Client: The target is a DUF4174 domain-containing protein from Paracoccaceae, possibly just one domain of it: MVVFGDSPEDPNFLRQMELLARDLPALELRDVVLVTDTDPEARGEWRTRLRPRGFSLVLMDKDLRPVIRKPLPWEVREIVAAIDKFPLRRQEILERNPAGR

The starting nanobody, numbered sequentially along its chain, is: EVQLVESGGGVVQPGGSLRLSCAASGFTGTPDGMYWYRQAAGIERELIASITFRGYTRYVDSVKGRFTISRDNSENTMYLQMNSLRAEDTGLYYCAALLAIGATSSSRPYKAYWGQGTLVTVSS

Predicted structure:
């Protein structure tokens, strides 16, 4: 997951970070790697690849292909619900919990 | 190695006060965010307060006005001042820290670290 903002004080960036903090355990259970980029001028690796415009939340499957891009902050329950539907994530759930629970 | 150690928990009467501390060690830098979570019996762990490196604070409504989070970046220590305690505040209090991992870059990967928890009991 990559969170882009226009600056460290971007209101949408700060809101997204606040929302993520509400349930860090749910993100950890799904092995979500959190990456942030709030410096457009540094032209960081993920910014160059994903080419966001302003605030952007980008969810990627484990093959690092973008699946979802959102222009506004998203709650953790929505993030994890989307991630749990990703093809590689669904396979990982079956491998970690073979009983299907 | 990164460690978080909570202290200051105990038993207090309703309306009482406690001050929790979270000492962080083994960090190569200052955590970008630090958090207090609590877990009451039969409930999932919930965030109650957060503070950023720059000192910006957030609270959930149930503790707003009663709890104050603070941090000392020179000691990598976070505090939670809990006033006007209620029975529903009883639970195990965890500190957490969100830390950038790897080399310096503008795209910064992060990891969360957790303490063992300190017990707070509010009973009449």

Consultant: Every structure and every verdict on binding here is a computed prediction, not a measurement.

Client: The first design is Y35S. Binder Tyr35 rests against target Ala21 and Leu24. Is the edit good or bad for binding?

Consultant: Bad, by the prediction, so the starting sequence remains the parent, the best design so far. No reliable pose emerges. Serine is probably too small to cover that hydrophobic patch.

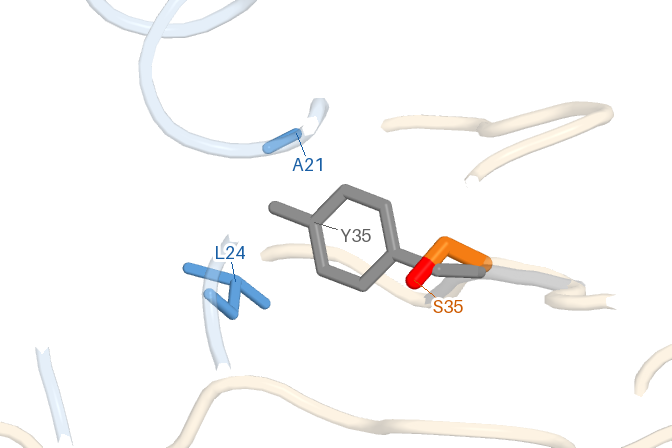
Y35S is laid onto the parent's pose, with the old side chain gray, the new one orange, and target Ala21 and Leu24 blue. Only one of the repeated predictions is pictured each time, with dashes for its possible hydrogen bonds; only those that persist from model to model count as bonds in the text.

Client: Binder Ser107, in CDR3, hydrogen-bonds to target Asp37 and lies against Trp46. Is S107A favourable or unfavourable?

Consultant: Neither; it is predicted to be neutral, and the parent stays. Alanine only brushes target Val35 and Thr36, which suggests the serine's contacts add little here.

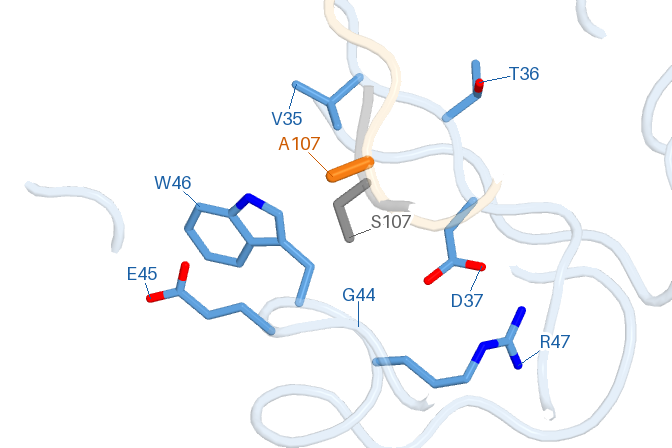
S107A is shown with target Val35, Thr36, Asp37 and Trp46.

Client: Tighter or looser after S107T+Y110F+A112L? Besides Ser107, this changes binder Tyr110, which pairs backbones with target Leu34 and touches Leu34 and Thr36, and binder Ala112, which grazes target Leu24 and Glu28.

Consultant: Looser, as modelled, so the edits are dropped. Without a dependable pose, I can't describe new contacts or say which edit is responsible.

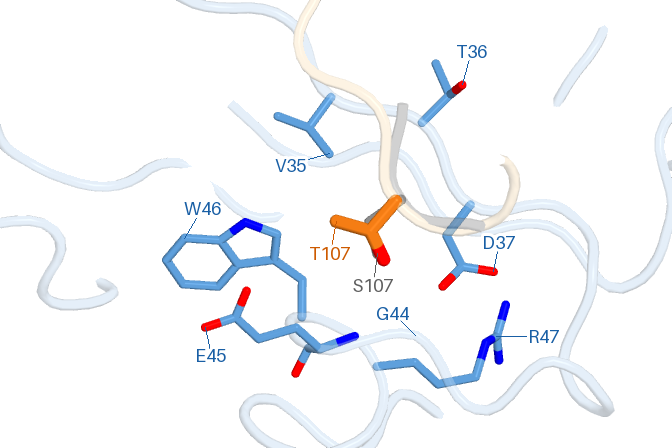
S107T is shown near target Asp37 and Trp46.

Client: Binder Gly33, in CDR1, has no lasting contact, and binder Pro109 just reaches target Leu34 and Val35. Is G33F+P109E good or bad?

Consultant: Good for predicted binding, and this becomes the parent. Phe33 settles against target Phe13 and Met17, and Glu109 lies along target Val33 and Val35. Binder Leu98 also meets target Leu24, though binder Tyr37 and Ser107 lose some contacts. Covering more hydrophobic surface probably helps, but neither edit can take the credit alone.

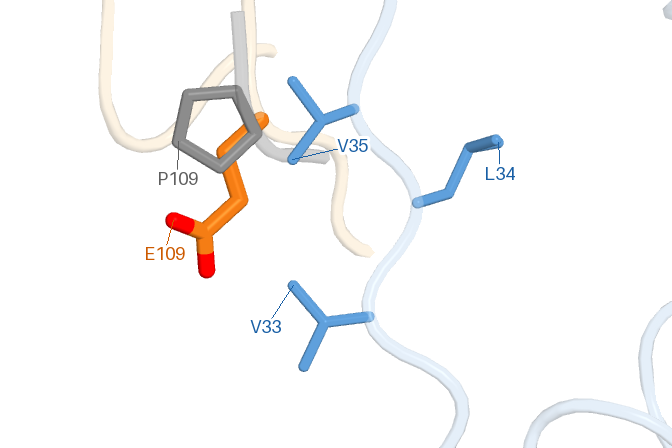
P109E is shown beside target Val33, Leu34 and Val35.

Client: Is Y110L favourable or unfavourable? Binder Tyr110 still has its backbone bond to target Leu34 and its packing against Leu34 and Thr36.

Consultant: Favourable in the prediction, and Leu110 is carried forward. It keeps the same bond and the same partners, so the contacts don't explain the gain. Leucine may simply fit against this strand more comfortably than a bulky ring.

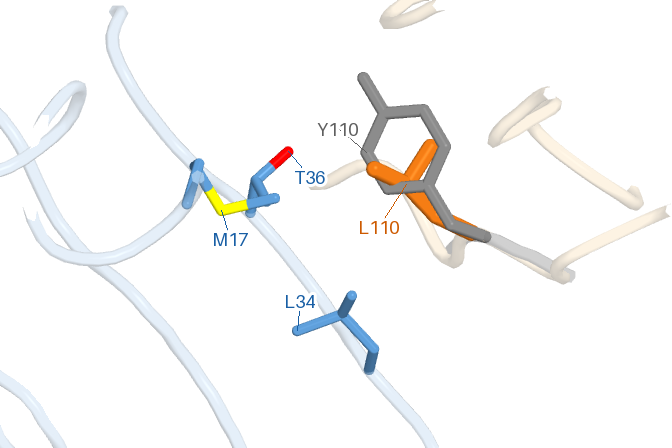
Y110L is shown with target Met17, Leu34 and Thr36.

Client: Binder Arg58, in CDR2, packs against target Glu18 in a salt bridge, while binder Ser107 bonds to target Asp37. Tighter or looser after R58H+S107L?

Consultant: Neither, really, in the model, so the parent stands. His58 touches Glu18 and hydrogen-bonds to it, and binder Ser50 adds a bond there too. Leu107 packs against target Val35, Asp37 and Trp46. Binder Ser106 and Trp114 lose their bonds to target Gly44 and Glu28, so gains and losses may cancel.

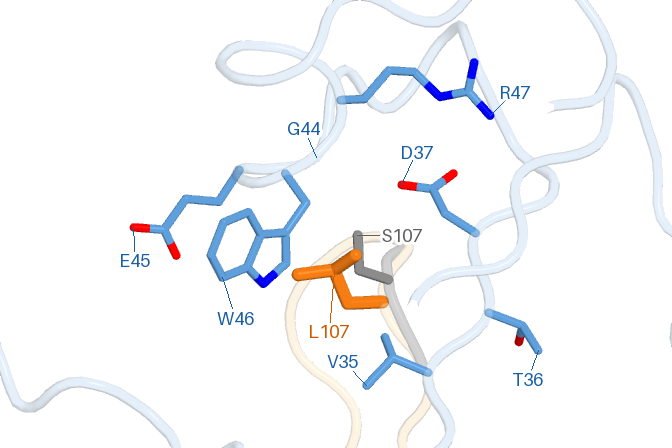
S107L is shown among target Val35, Asp37, Gly44 and Trp46.

Client: Good or bad for binding: R58Y+L110I? It replaces that same arginine and the binder leucine lying on target Leu34 and Thr36.

Consultant: Bad, as computed, and neither edit is kept. Tyr58 touches target Glu18 and hydrogen-bonds to Arg22, while Ile110 retains leucine's contacts. Binder Phe33 gains target Leu14, but binder Glu109 slips off target Val35. Isoleucine's branching near the backbone might disturb its neighbour, though the tyrosine could also be responsible.

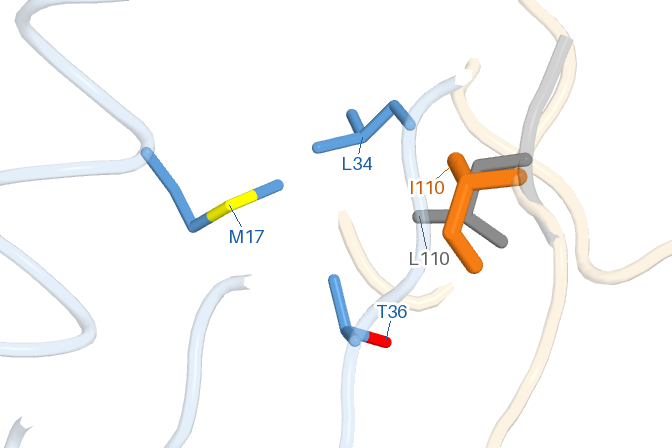
L110I is shown with target Met17, Leu34 and Thr36.

Client: Binder Ser106 hydrogen-bonds to the backbone of target Gly44, and binder Glu109 covers target Val33 and Val35. Is S106N+E109D favourable or unfavourable?

Consultant: Strongly unfavourable, the prediction says, so the parent is unchanged. Asn106 touches target Ala42 and Gly44 without that bond, and Asp109 only skims target Leu34 and Val35. Aspartate keeps the charge but shortens the reach, so lost packing, the lost bond or both may be the cause.

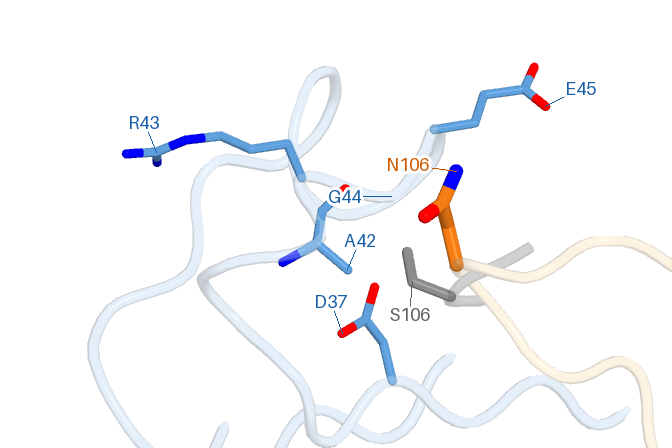
S106N is shown near target Asp37, Ala42 and Gly44.

Client: Tighter or looser after R58N alone, replacing the binder arginine that bridges to target Glu18?

Consultant: Neither; predicted binding is about the same, and the parent keeps arginine. Asn58 still touches Glu18, binder Ser50 gains a hydrogen bond to it, and binder Arg54 packs against target Glu9. The salt bridge appears replaceable.

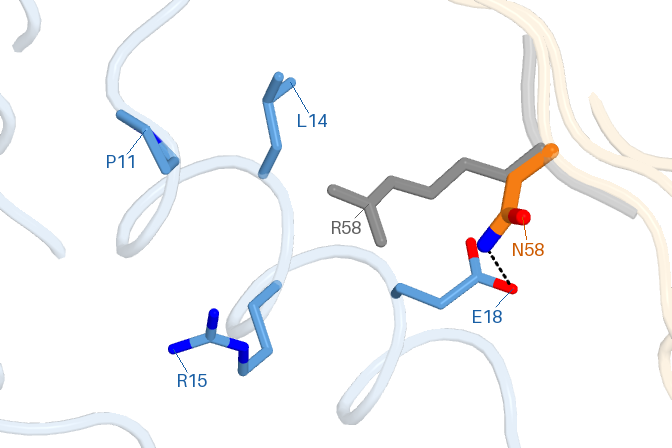
R58N is shown with target Leu14, Arg15 and Glu18.

Client: Next is Y56D+S106W+R108Y. Binder Tyr56 grazes target Glu9, while binder Ser106 and Arg108 bond to the backbone of target Gly44 and Thr36, respectively. Good or bad?

Consultant: Very bad, as modelled, and it is set aside. Asp56 makes no steady contact, Trp106 lies on target Ala42 and Gly44 without the bond, and Tyr108 keeps the backbone pairing. Binder Glu109 loses target Val35. As with S106N+E109D, both the Gly44 bond and the Val35 packing go, which is suggestive but isolates neither.

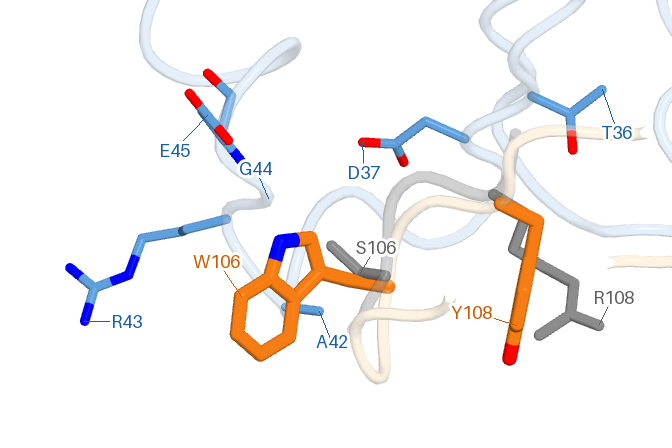
S106W+R108Y is shown with target Thr36, Asp37, Ala42 and Gly44.

Client: Binder Tyr35 sits on target Ala21, and binder Thr52 lightly touches target Leu14. Is Y35A+T52A favourable or unfavourable?

Consultant: Unfavourable for predicted binding, so the parent stays. Neither alanine holds a contact, and binder Phe33 trades target Phe13 for Ala21. Together with Y35S, this suggests that position 35 needs bulk against the helix.

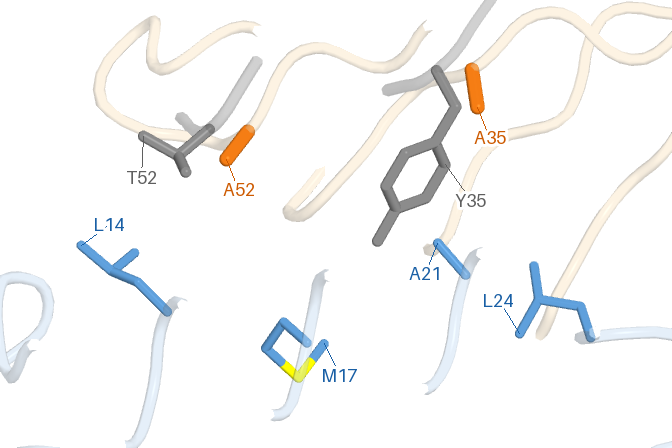
Y35A+T52A is shown with target Leu14, Met17, Ala21 and Leu24.

Client: Tighter or looser after Y56K+L98R? Binder Tyr56 is just within reach of target Glu9, and binder Leu98 leans on target Leu24.

Consultant: Much looser is the prediction, and both edits are dropped. Lys56 finds no stable partner, while Arg98 still meets Leu24. Putting a charge against that hydrophobic side chain is probably costly, though losing the ring at 56 may matter too.

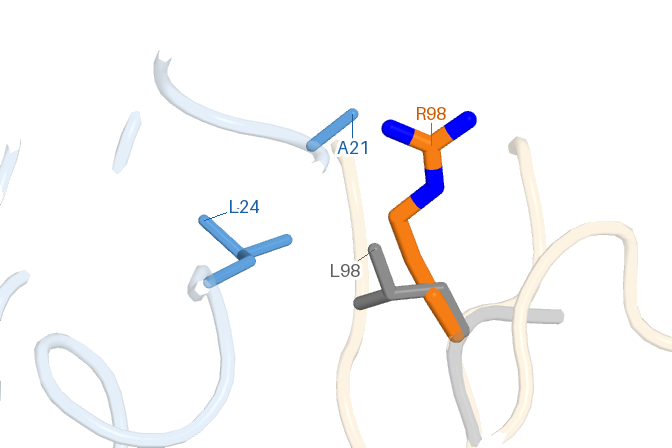
L98R is shown near target Ala21 and Leu24, with the old binder laid onto the new pose.

Client: Binder Phe53, in CDR2, has no consistent target contact. Is F53L good or bad?

Consultant: Neither good nor bad in the prediction, so Phe53 remains. Leucine makes no steady contact either, which probably explains the indifference.

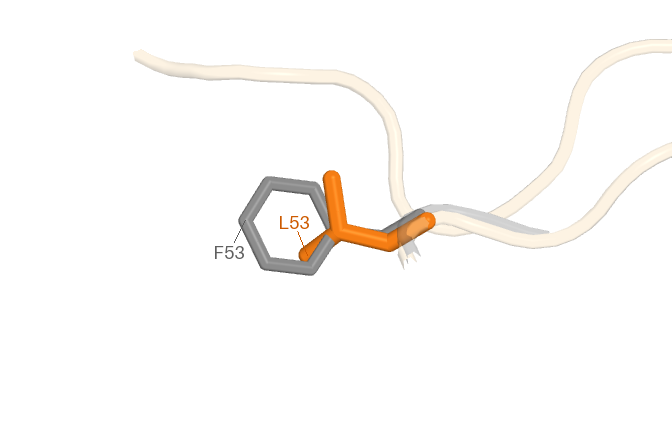
F53L is shown with no target residue close enough to draw.

Client: Is Y35F+L98F+E109K favourable or unfavourable? Binder Tyr35 touches target Ala21, binder Leu98 touches target Leu24, and binder Glu109 spans target Val33 and Val35.

Consultant: Unfavourable, as computed, and the parent holds. Phe35 meets target Glu18 and Ala21, Phe98 spreads over target Met17, Leu20, Ala21, Leu24 and Leu34, and Lys109 keeps both valines. However, binder Leu47 leaves target Ala21 and Arg22, and binder Trp114 loses its bond to target Glu28. The added packing may come at the expense of the framework's fit.

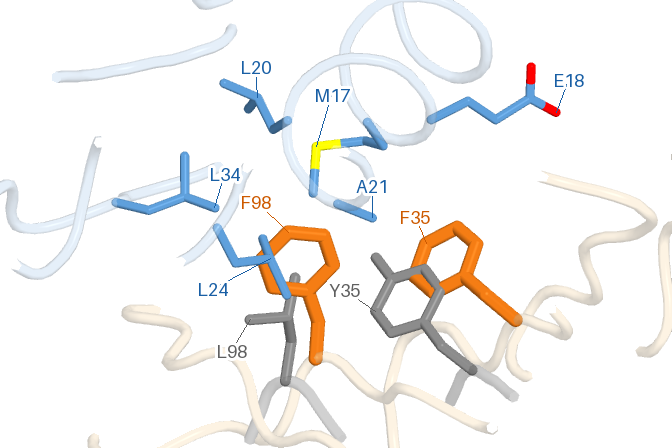
Y35F+L98F is shown with target Met17, Glu18, Leu20, Ala21, Leu24 and Leu34.

Client: Binder Arg54 forms a salt bridge with target Glu9. Tighter or looser after R54K?

Consultant: Neither, really, by the prediction, and Arg54 stays. Lysine forms the same bridge, although binder Trp114 loses its bond to target Glu28. Either positive side chain seems to serve.

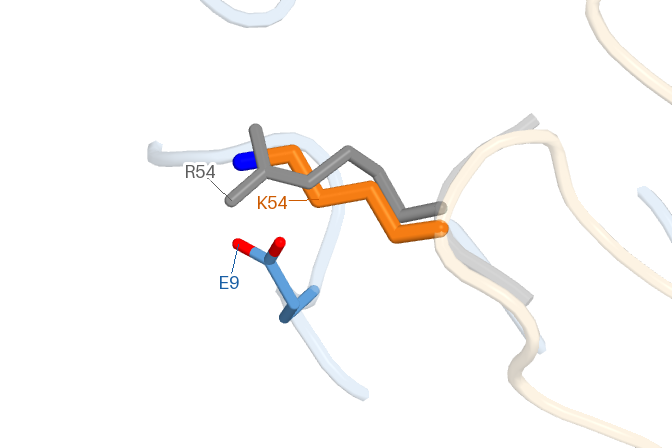
R54K is shown with target Glu9.

Client: Good or bad: R58N+L99I+A112L? Binder Arg58 bridges to target Glu18, binder Leu99 has no steady contact, and binder Ala112 grazes target Leu24 and Glu28.

Consultant: Good, as modelled, and this is the new parent. Asn58 touches Glu18, Ile99 has no steady partner, and Leu112 packs against Leu24 and Glu28. Binder Tyr35 gains target Leu24 as binder Trp114 loses it, and binder Leu98 reaches target Leu34. Since R58N alone looks neutral, filling space at 112 is a plausible reason. It is never isolated, though, and A112L also appears in the poorer S107T+Y110F+A112L.

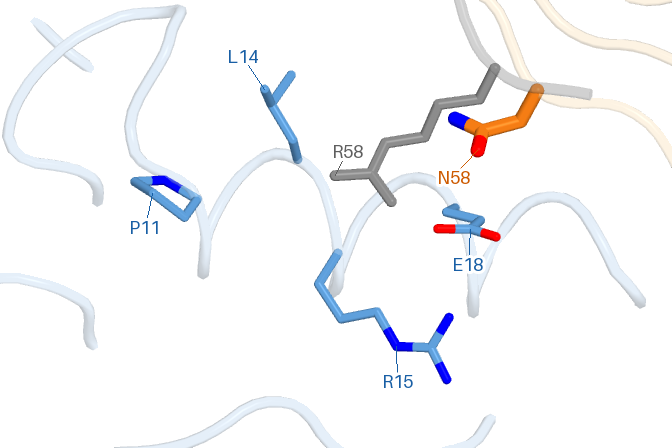
R58N is shown beside target Pro11, Leu14, Arg15 and Glu18.

Client: Binder Asn58 now rests on target Glu18, and binder Leu110 both packs and pairs backbones with target Leu34. Is N58H+L110S favourable or unfavourable?

Consultant: Highly unfavourable in the prediction, so it is not kept. His58 adds a hydrogen bond to Glu18, while Ser110 keeps the backbone bond but loses the packing. Histidine is tolerated in R58H+S107L, so losing leucine's hydrophobic contact is the likelier cause.

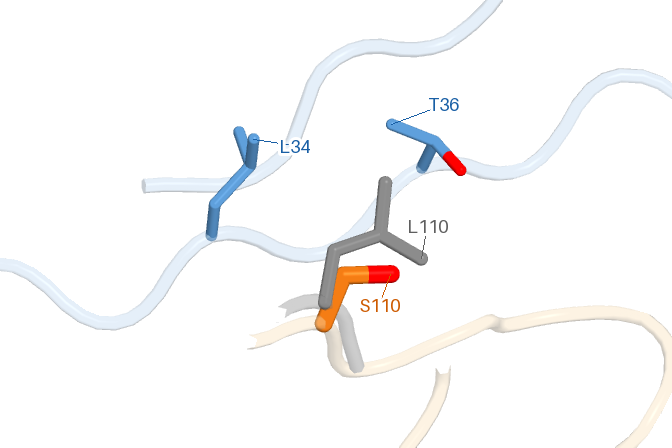
L110S is shown with target Leu34 and Thr36.

Client: Tighter or looser after D32Y+N58H+L110Y? Binder Asp32 skims target Thr36, and binder Asn58 and Leu110 still touch target Glu18 and Leu34.

Consultant: Far looser, as computed, so the parent stands. Tyr32 meets target Met17, His58 shifts to target Arg22, and Tyr110 keeps the backbone bond while touching target Leu34 and Thr36. Binder Tyr37 gains target Pro25, but binder Phe33, Leu47 and Tyr56 lose target Phe13, Ala21 and Glu9, respectively. The new rings may displace the binder, and reversing Y110L probably contributes.

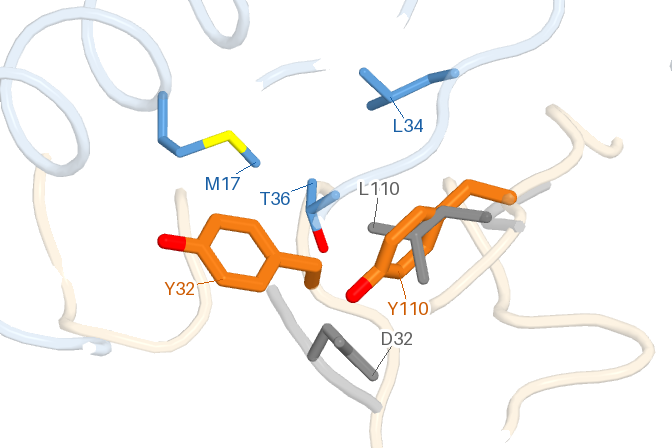
D32Y+L110Y is shown with target Met17, Leu34 and Thr36.

Client: Which design comes out best overall?

Consultant: The one carrying G33F+R58N+L99I+P109E+Y110L+A112L. Its predicted binding is far better than the start's, and its interface is modelled with confidence: EVQLVESGGGVVQPGGSLRLSCAASGFTGTPDFMYWYRQAAGIERELIASITFRGYTNYVDSVKGRFTISRDNSENTMYLQMNSLRAEDTGLYYCAALIAIGATSSSRELKLYWGQGTLVTVSS

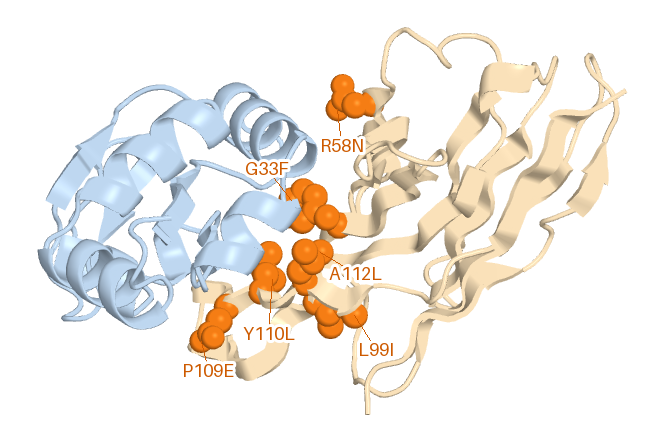
The whole final complex is shown with the target pale blue, the binder pale orange, and side chains that differ from the start as orange spheres.

Client: So what does this target want from a binder?

Consultant: The predictions favour hydrophobic cover for its helical surface. Binder Phe33 lies on target Phe13 and Met17, while binder Tyr35, Leu47, Leu112 and Trp114 cover the stretch from target Ala21 to Glu28.

Along the strand, they favour backbone pairing from binder 108 and 110 to target Thr36 and Leu34, supported by side chains that fit. Leucine is preferred to tyrosine at 110, the only gain traced to a single edit. Binder Leu98 also meets target Leu34, and a long side chain such as glutamate at 109 reaches target Val33 and Val35.

At the target's loops, the best design keeps a small hydrogen-bonding serine at binder 106 for target Asp37 and Gly44, a positive residue at binder 54 for target Glu9, and binder Tyr56 against target Glu9 and Leu14. Binder positions 53, 58 and 107 tolerate some change.

The predictions argue against small residues at binder 35 or 110, charge at 56 or 98, a larger residue at 106 and a shorter one at 109, though most of that evidence comes from combined edits. They also caution against extra aromatic bulk that gains contacts in one place while giving them up in another.